Nanobody variants against an Enterobacteriaceae glycosyltransferase

The target was a glycosyltransferase from Enterobacteriaceae, possibly one domain of it: MKVSIITVTYNSEKTLRDTLESIELQTYKDIEYIIIDGGSTDNTLKLINEVSTRVTKCLSESDNGIYDALNKGINLSTGDIIGFVHSDDLLARPDIIETIVSRFHETKADVVYGDLVLIINNNN

The starting nanobody, numbered sequentially along its chain, was: QLQLVESGGGLVQAGGSMRLSCAASRNSNIIWMGWHRQAPGKQRELVAKISNYRPIYADSVKGRFTISRDNTKNTVYLQMNSLKVEDTAVYYCAANVLNELEMYWGQGTQVTVSS

A model of the two together, with the target as the first chain:
């Protein structure tokens, strides 16, 4: 089961390293990590290059706010499940995504709530 | 466009070691570089990849293979120790680049591990 994780950033140099590292440390392997940057002018893009090996798609261009950036991320996603981790937030444990995927399998749910909200991407 | 040139492949006996190199034609906007392999009759699979910060390895090679990156030479290396016959494959260098939706691939280098 592929999980698409979307992080939206804009001038997030002070917080993004922790976010990126929390994704890198996840035990779940089938992650499509999508980063949508709103045209940052600080060290945000440098941090992505320095930290993330999980990023599969990184788009950097000006946008019309957070909803525009979220829509870009969703449109690029190919995972069976879509999740969001904000650029000033993080996944607190290495097994977070693995645990949430297990809950989808056990419950057959379309939505699972927990440390983040994941939505089933039906045939998408 | 970005070109990736692999070197270092060849024939080695099981239990032996080999080092692969991949040079990138330019350094701009590369997010990570890595190695995939394709054995005869199998799909291409990730072996290892590295950003400037952290490597990731396939389970089948953990503890035996080490990936490293020299940004001054735009080069990534794969040190392969304790080689097994199952490691026999064509090894492809790959790179992910900012604002490009497709990965760049090298032409591949054959690694053959004999028993």
């Amino acid at each position: 089961m592929k999980v698409s994780i979307i992080t939206v950033t804009y001038n997030s140099e002070k917080t993004l390293r922790d976010t990126l590292e929390s994704i890198e440390l996840q035990t779940y392997k089938d992650i499509e990590y999508i980063i949508i940057d709103g045209g940052s002018t600080d060290n945000t893009l440098k941090l992505i290059n320095e930290v993330s090996t999980r990023v599969t798609k990184c788009l950097s261009e000006s946008d019309n706010g957070i909803y525009d950036a979220l829509n870009k991320g969703i449109n690029l996603s190919t995972g069976d499940i879509i999740g969001f981790v904000h650029s000033d937030d993080l996944l607190a444990r290495p097994d977070i995504i693995e645990t949430i995927v297990s809950r989808f399998h056990e419950t057959k749910a379309d939505v699972v709530y927990g440390d983040l909200v994941l939505i089933i991407n039906n045939n998408n | 466009q970005l070109q990736l040139v692999e070197s270092g492949g060849g024939l080695v006996q099981a239990g032996g070691s080999m080092r692969l190199s991949c040079a990138a034609s330019r350094n701009s906007n590369i997010i990570w570089m890595g190695w995939h392999r394709q054995a005869p009759g199998k799909q291409r699979e990730l072996v290892a990849k590295i950003s400037n910060y952290r490597p990731i390895y396939a389970d089948s090679v953990k503890g035996r293979f080490t990936i490293s990156r020299d940004n001054t030479k735009n080069t990534v290396y794969l040190q392969m120790n304790s080689l097994k016959v199952e490691d026999t494959a064509v090894y492809y260098c790959a790179a992910n680049v900012l604002n490009e939706l497709e990965m760049y691939w090298g032409q591949g280098t054959q690694v053959t591990v004999s028993s």

None of these binders was made or tested, and all structures and binding effects are predictions.

With N96I and N99L in CDR3, the binder was predicted to rank below the starting design. Neither design could be placed reliably on the target, so no contacts explained the loss, and the two mutations could not be judged separately.

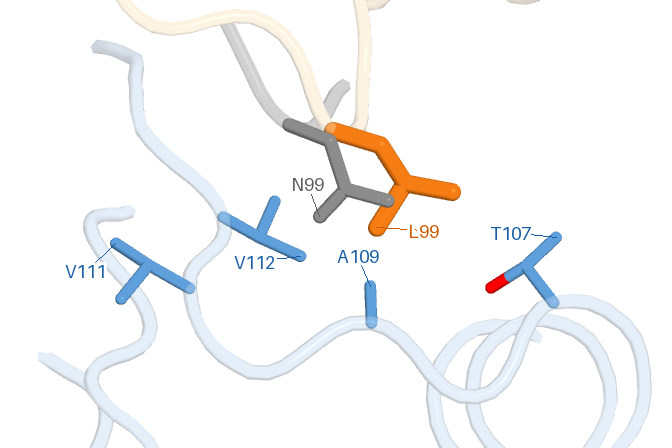
N99L near target Thr107, Ala109, Val111 and Val112, with the old binder laid onto the new pose, the old side chain gray, the new one orange and target residues blue. Only one of the repeated predictions is pictured each time, with dashes for its possible hydrogen bonds; the text counts only contacts that most of the models share.

The computed verdict on L98W, also in CDR3, was worse binding. With no dependable pose for either leucine or the larger tryptophan, the cause remained unclear.

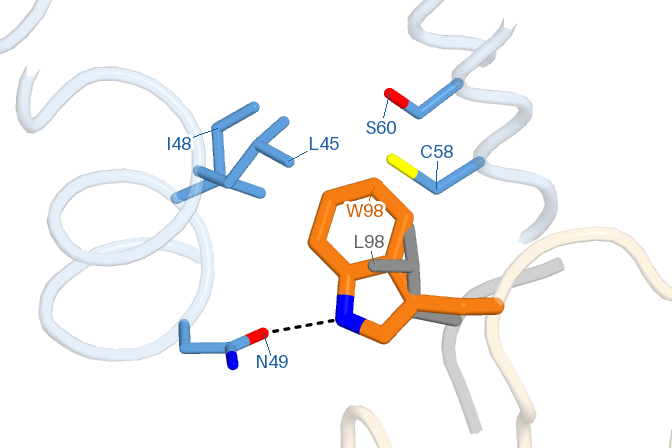
L98W with target Leu45, Ile48, Asn49, Cys58 and Ser60.

The N99P variant was expected to bind more weakly than the start, which remained the running best. Proline restricts a loop and lacks a backbone NH, but both poses were too uncertain to show whether that mattered.

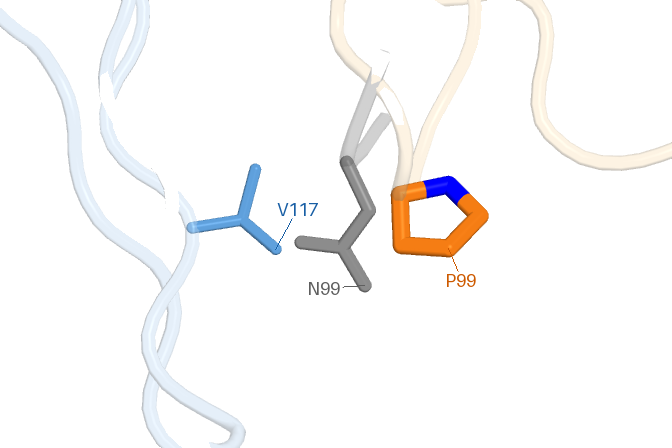
N99P near target Val117, with the old binder laid onto the new pose.

Y53K in CDR2 improved predicted binding, and this variant became the running best. The binder now took up a defined position, with its Lys53 lying against target Glu50 and forming a salt bridge. A flexible, positively charged side chain probably suited this acidic helix residue better than a neutral ring did.

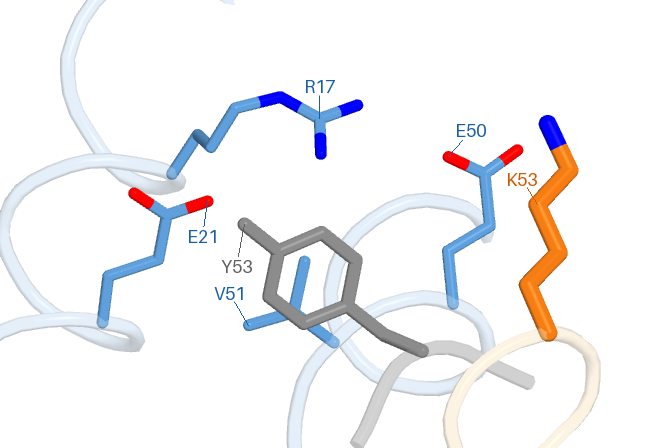
Y53K with target Arg17, Glu21, Glu50 and Val51.

I31P and N99L together sent modelled binding sharply down. In the running best, Ile31 of CDR1 had rested against target Val55 and Cys58. Binder Asn99 had paired backbone to backbone with target Cys58, touched Leu59 and hydrogen-bonded to the backbone of Ser60. The variant had no reliable pose, and either mutation could have been responsible.

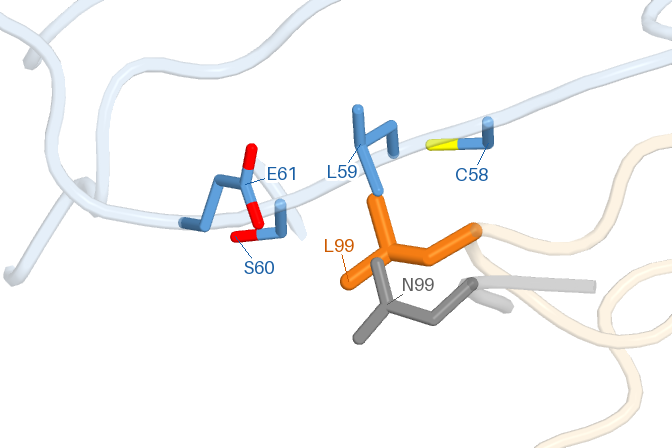
N99L with target Cys58, Leu59, Ser60 and Glu61, the variant laid onto the earlier design's pose.

When L101F was introduced into CDR3, predicted binding weakened. Binder Leu101 had made a hydrophobic contact with target Leu76, whereas the phenylalanine variant could not be placed with confidence. The rigid ring may have fitted poorly against that helix residue.

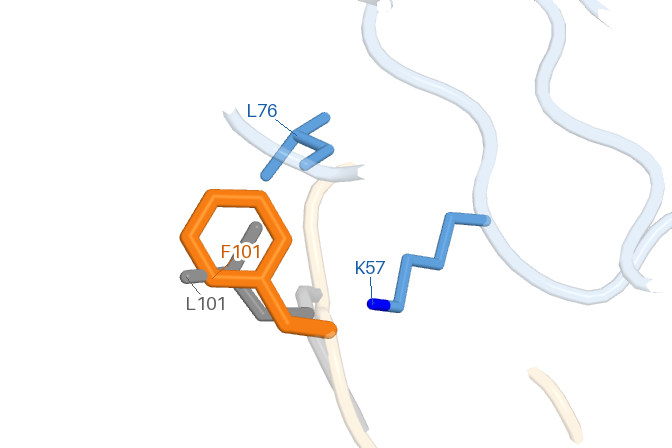
L101F with target Lys57 and Leu76.

With N52Y and I56L in CDR2, the binder was predicted to rank alongside the running best, and the pair was not kept. Binder Tyr52 preserved asparagine's backbone hydrogen bond and packing with target Asn49 and also reached Glu50. Binder Leu56 met target Thr53 as isoleucine had, while binder Arg54 gained packing and a hydrogen bond to the backbone at target Val51. The added contacts brought no clear benefit.

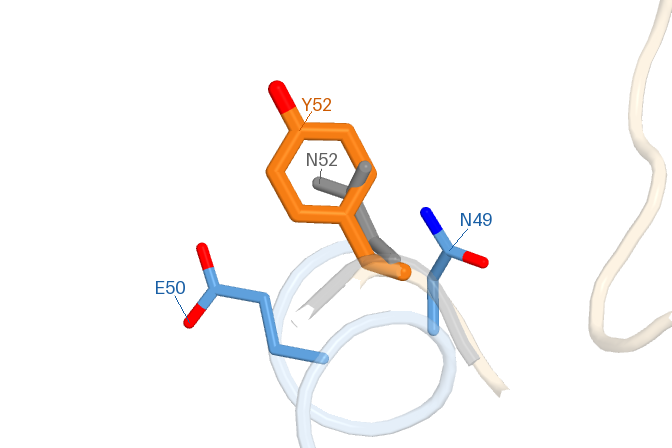
N52Y with target Asn49 and Glu50.

The verdict on N99Q was much worse computed binding. The pose became uncertain, leaving no dependable counterpart to asparagine's contacts with target Cys58, Leu59 and Ser60. Glutamine carries the same amide one carbon further out, which suggested that the hydrogen bond to the target backbone depended on reach as well as polarity.

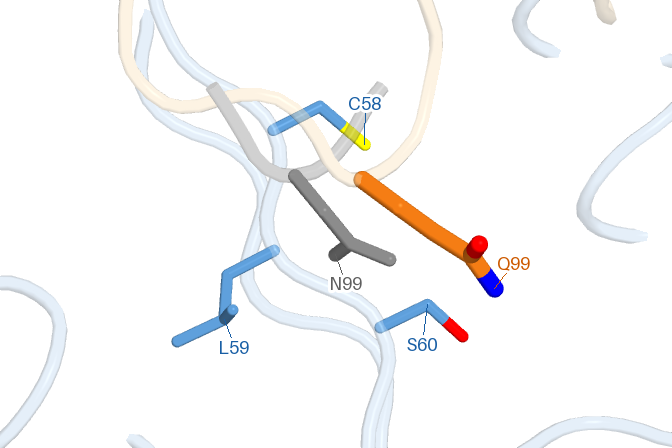
N99Q with target Cys58, Leu59 and Ser60.

Against the running best, the S51V variant was predicted to bind far more weakly. Ser51 in CDR2 had hydrogen-bonded to the backbone of target Glu50, and with valine no trustworthy pose emerged. Valine lacks the hydroxyl, and its branched side chain may also have crowded the target backbone.

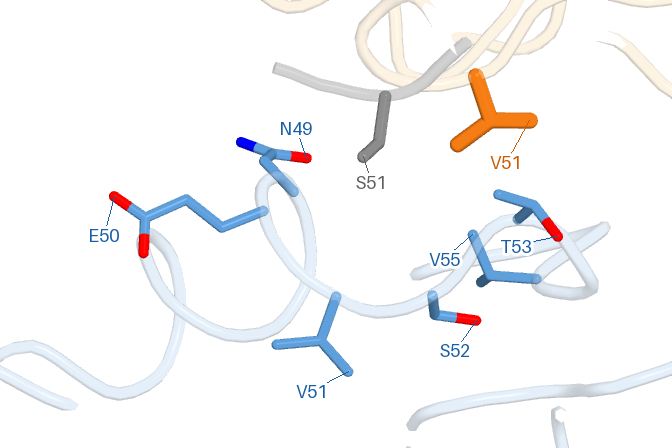
S51V with target Asn49, Glu50, Val51, Ser52, Thr53 and Val55.

L98I had essentially no effect on modelled binding, so leucine stayed. Both isomers sat against target Cys58, suggesting that this hydrophobic contact tolerated a change in branching.

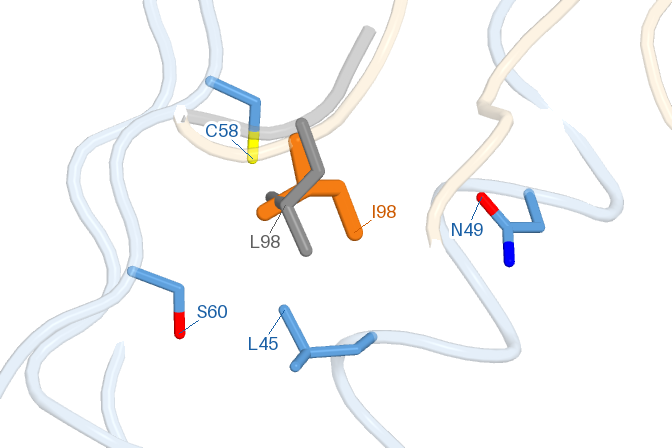
L98I with target Leu45, Asn49, Cys58 and Ser60.

M103N in CDR3 raised predicted binding greatly and joined Y53K in the running best. Methionine had made no consistent contact with the target, and asparagine only grazed target Thr56, so the contacts did not explain a gain this large. A smaller, polar residue may have helped CDR3 adopt a favorable shape.

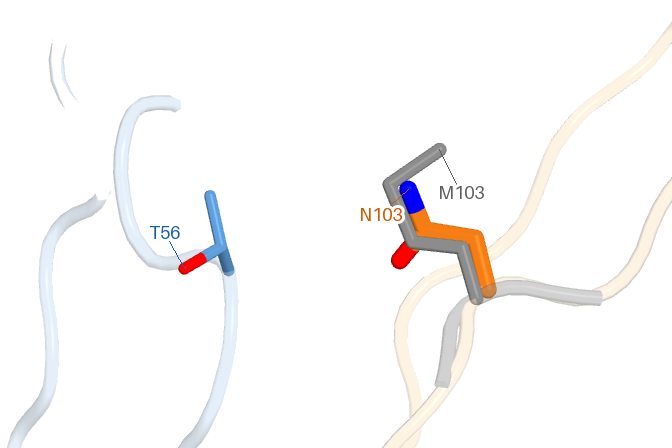
M103N with target Thr56.

When N99L alone was introduced into the new running best, expected binding weakened severely. Binder Asn99 had held the backbones of target Cys58 and Ser60, and the leucine variant had no well-defined pose. Leucine is close to asparagine in size but has no polar side-chain group, which pointed to the lost hydrogen bond with target Ser60.

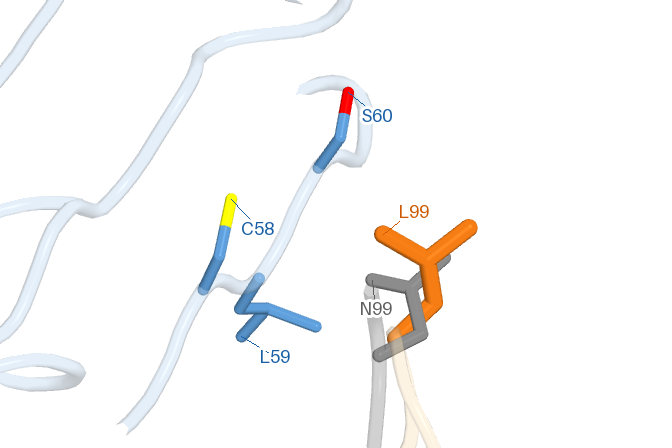
N99L with target Cys58, Leu59 and Ser60.

With I31L and N99V, the binder was predicted to rank far below the running best. Binder Ile31 had nestled among target Ile48, Val55 and Cys58, and binder Asn99 had made its two hydrogen bonds to the strand, but the variant could not be positioned reliably. Losing the amide was a plausible cause, although the contribution of I31L could not be separated.

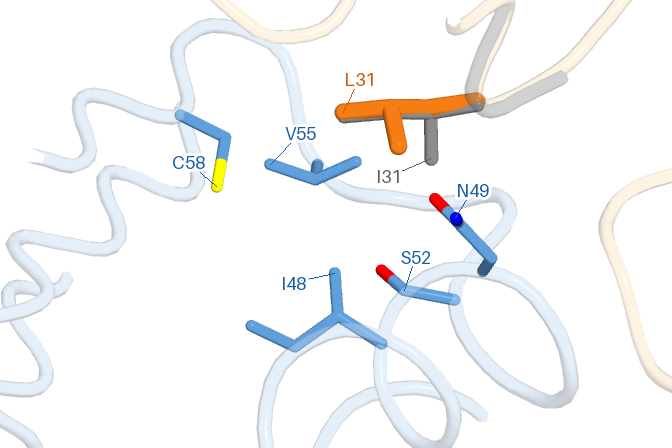
I31L with target Ile48, Asn49, Ser52, Val55 and Cys58, the variant laid onto the earlier design's pose.

The computed verdict on I50V with N52S in CDR2 was improved binding, and both were carried forward. Binder Val50, like isoleucine, only brushed target Thr53. Binder Ser52 kept the backbone pairing with target Asn49 and exchanged asparagine's packing for a further hydrogen bond to that residue's backbone. The short hydroxyl side chain may have suited this close approach, but neither mutation was tried alone.

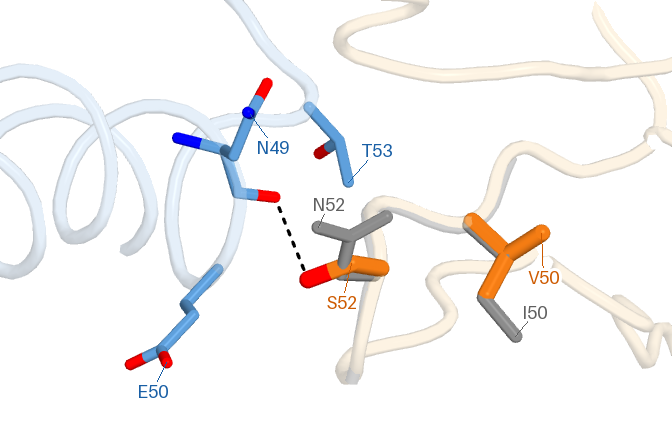
N52S and I50V with target Asn49, Glu50 and Thr53.

The L101K variant was expected to bind more weakly than the running best. Lysine still lay against target Leu76, as leucine had, but brought a charge to a hydrophobic contact. Taken with the phenylalanine result, this suggested a preference for an uncharged aliphatic side chain.

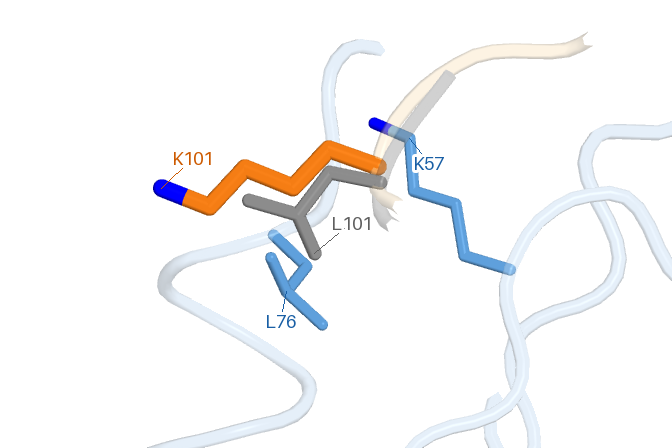
L101K with target Lys57 and Leu76.

N103Y greatly weakened predicted binding. Tyrosine packed against target Thr56, which asparagine had only skimmed, and binder Asn96 gained a hydrogen bond to the backbone of target Val55. These added contacts did not account for the loss. Since methionine had also fared much worse than asparagine, binder position 103 seemed to disfavor larger, more hydrophobic residues.

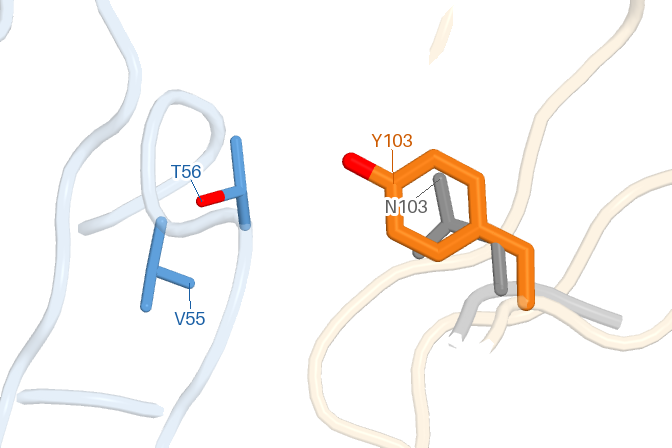
N103Y with target Val55 and Thr56.

The best design overall carried I50V, N52S, Y53K and M103N, had a confidently modelled interface, and was predicted to bind far better than the start: QLQLVESGGGLVQAGGSMRLSCAASRNSNIIWMGWHRQAPGKQRELVAKVSSKRPIYADSVKGRFTISRDNTKNTVYLQMNSLKVEDTAVYYCAANVLNELENYWGQGTQVTVSS

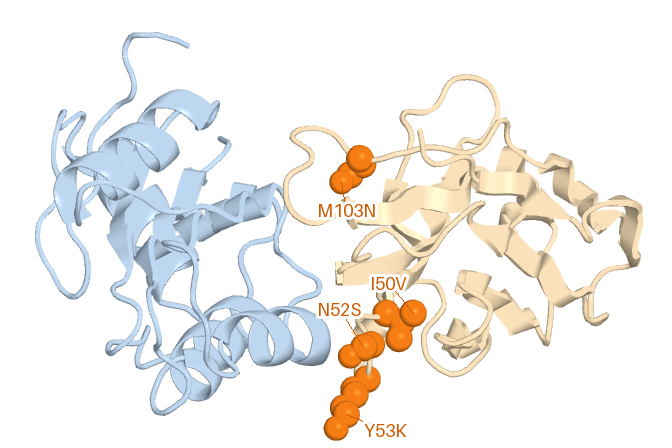
The whole final complex, with the target pale blue, the binder pale orange and the side chains changed by I50V, N52S, Y53K and M103N as orange spheres.

The predictions favored a binder that hydrogen-bonded to the target's backbone between Asn49 and Ser60. In CDR2, the short Ser51 and Ser52 engaged the backbones of target Glu50 and Asn49, respectively, and binder Lys49 reached that of target Thr53. Trp32 in CDR1 bonded to the backbones of target Thr53 and Val55. In CDR3, Asn96 met the backbone of target Thr56, and Asn99 those of target Cys58 and Ser60. Every variant that replaced binder Asn99 fared worse.

Around this network, the models favored positive charges facing the target's acidic helix residues, with binder Lys53 paired to target Glu50 and binder Arg54 to target Glu21. Medium-sized aliphatic side chains supplied the packing: binder Ile31 against target Ile48, Val55 and Cys58, binder Ile56 against target Thr53, leucine or isoleucine at binder position 98 against target Cys58, and binder Leu101 against target Leu76. Asparagine was preferred at binder position 103 despite its minimal contact.

On the binder, the predictions argued against lengthening or removing the amide side chain at 99, replacing the hydroxyl at 51 with a branched hydrophobic group, putting a ring or a positive charge at 101, and adding bulk at 98 or 103, even where a larger residue touched more of the target.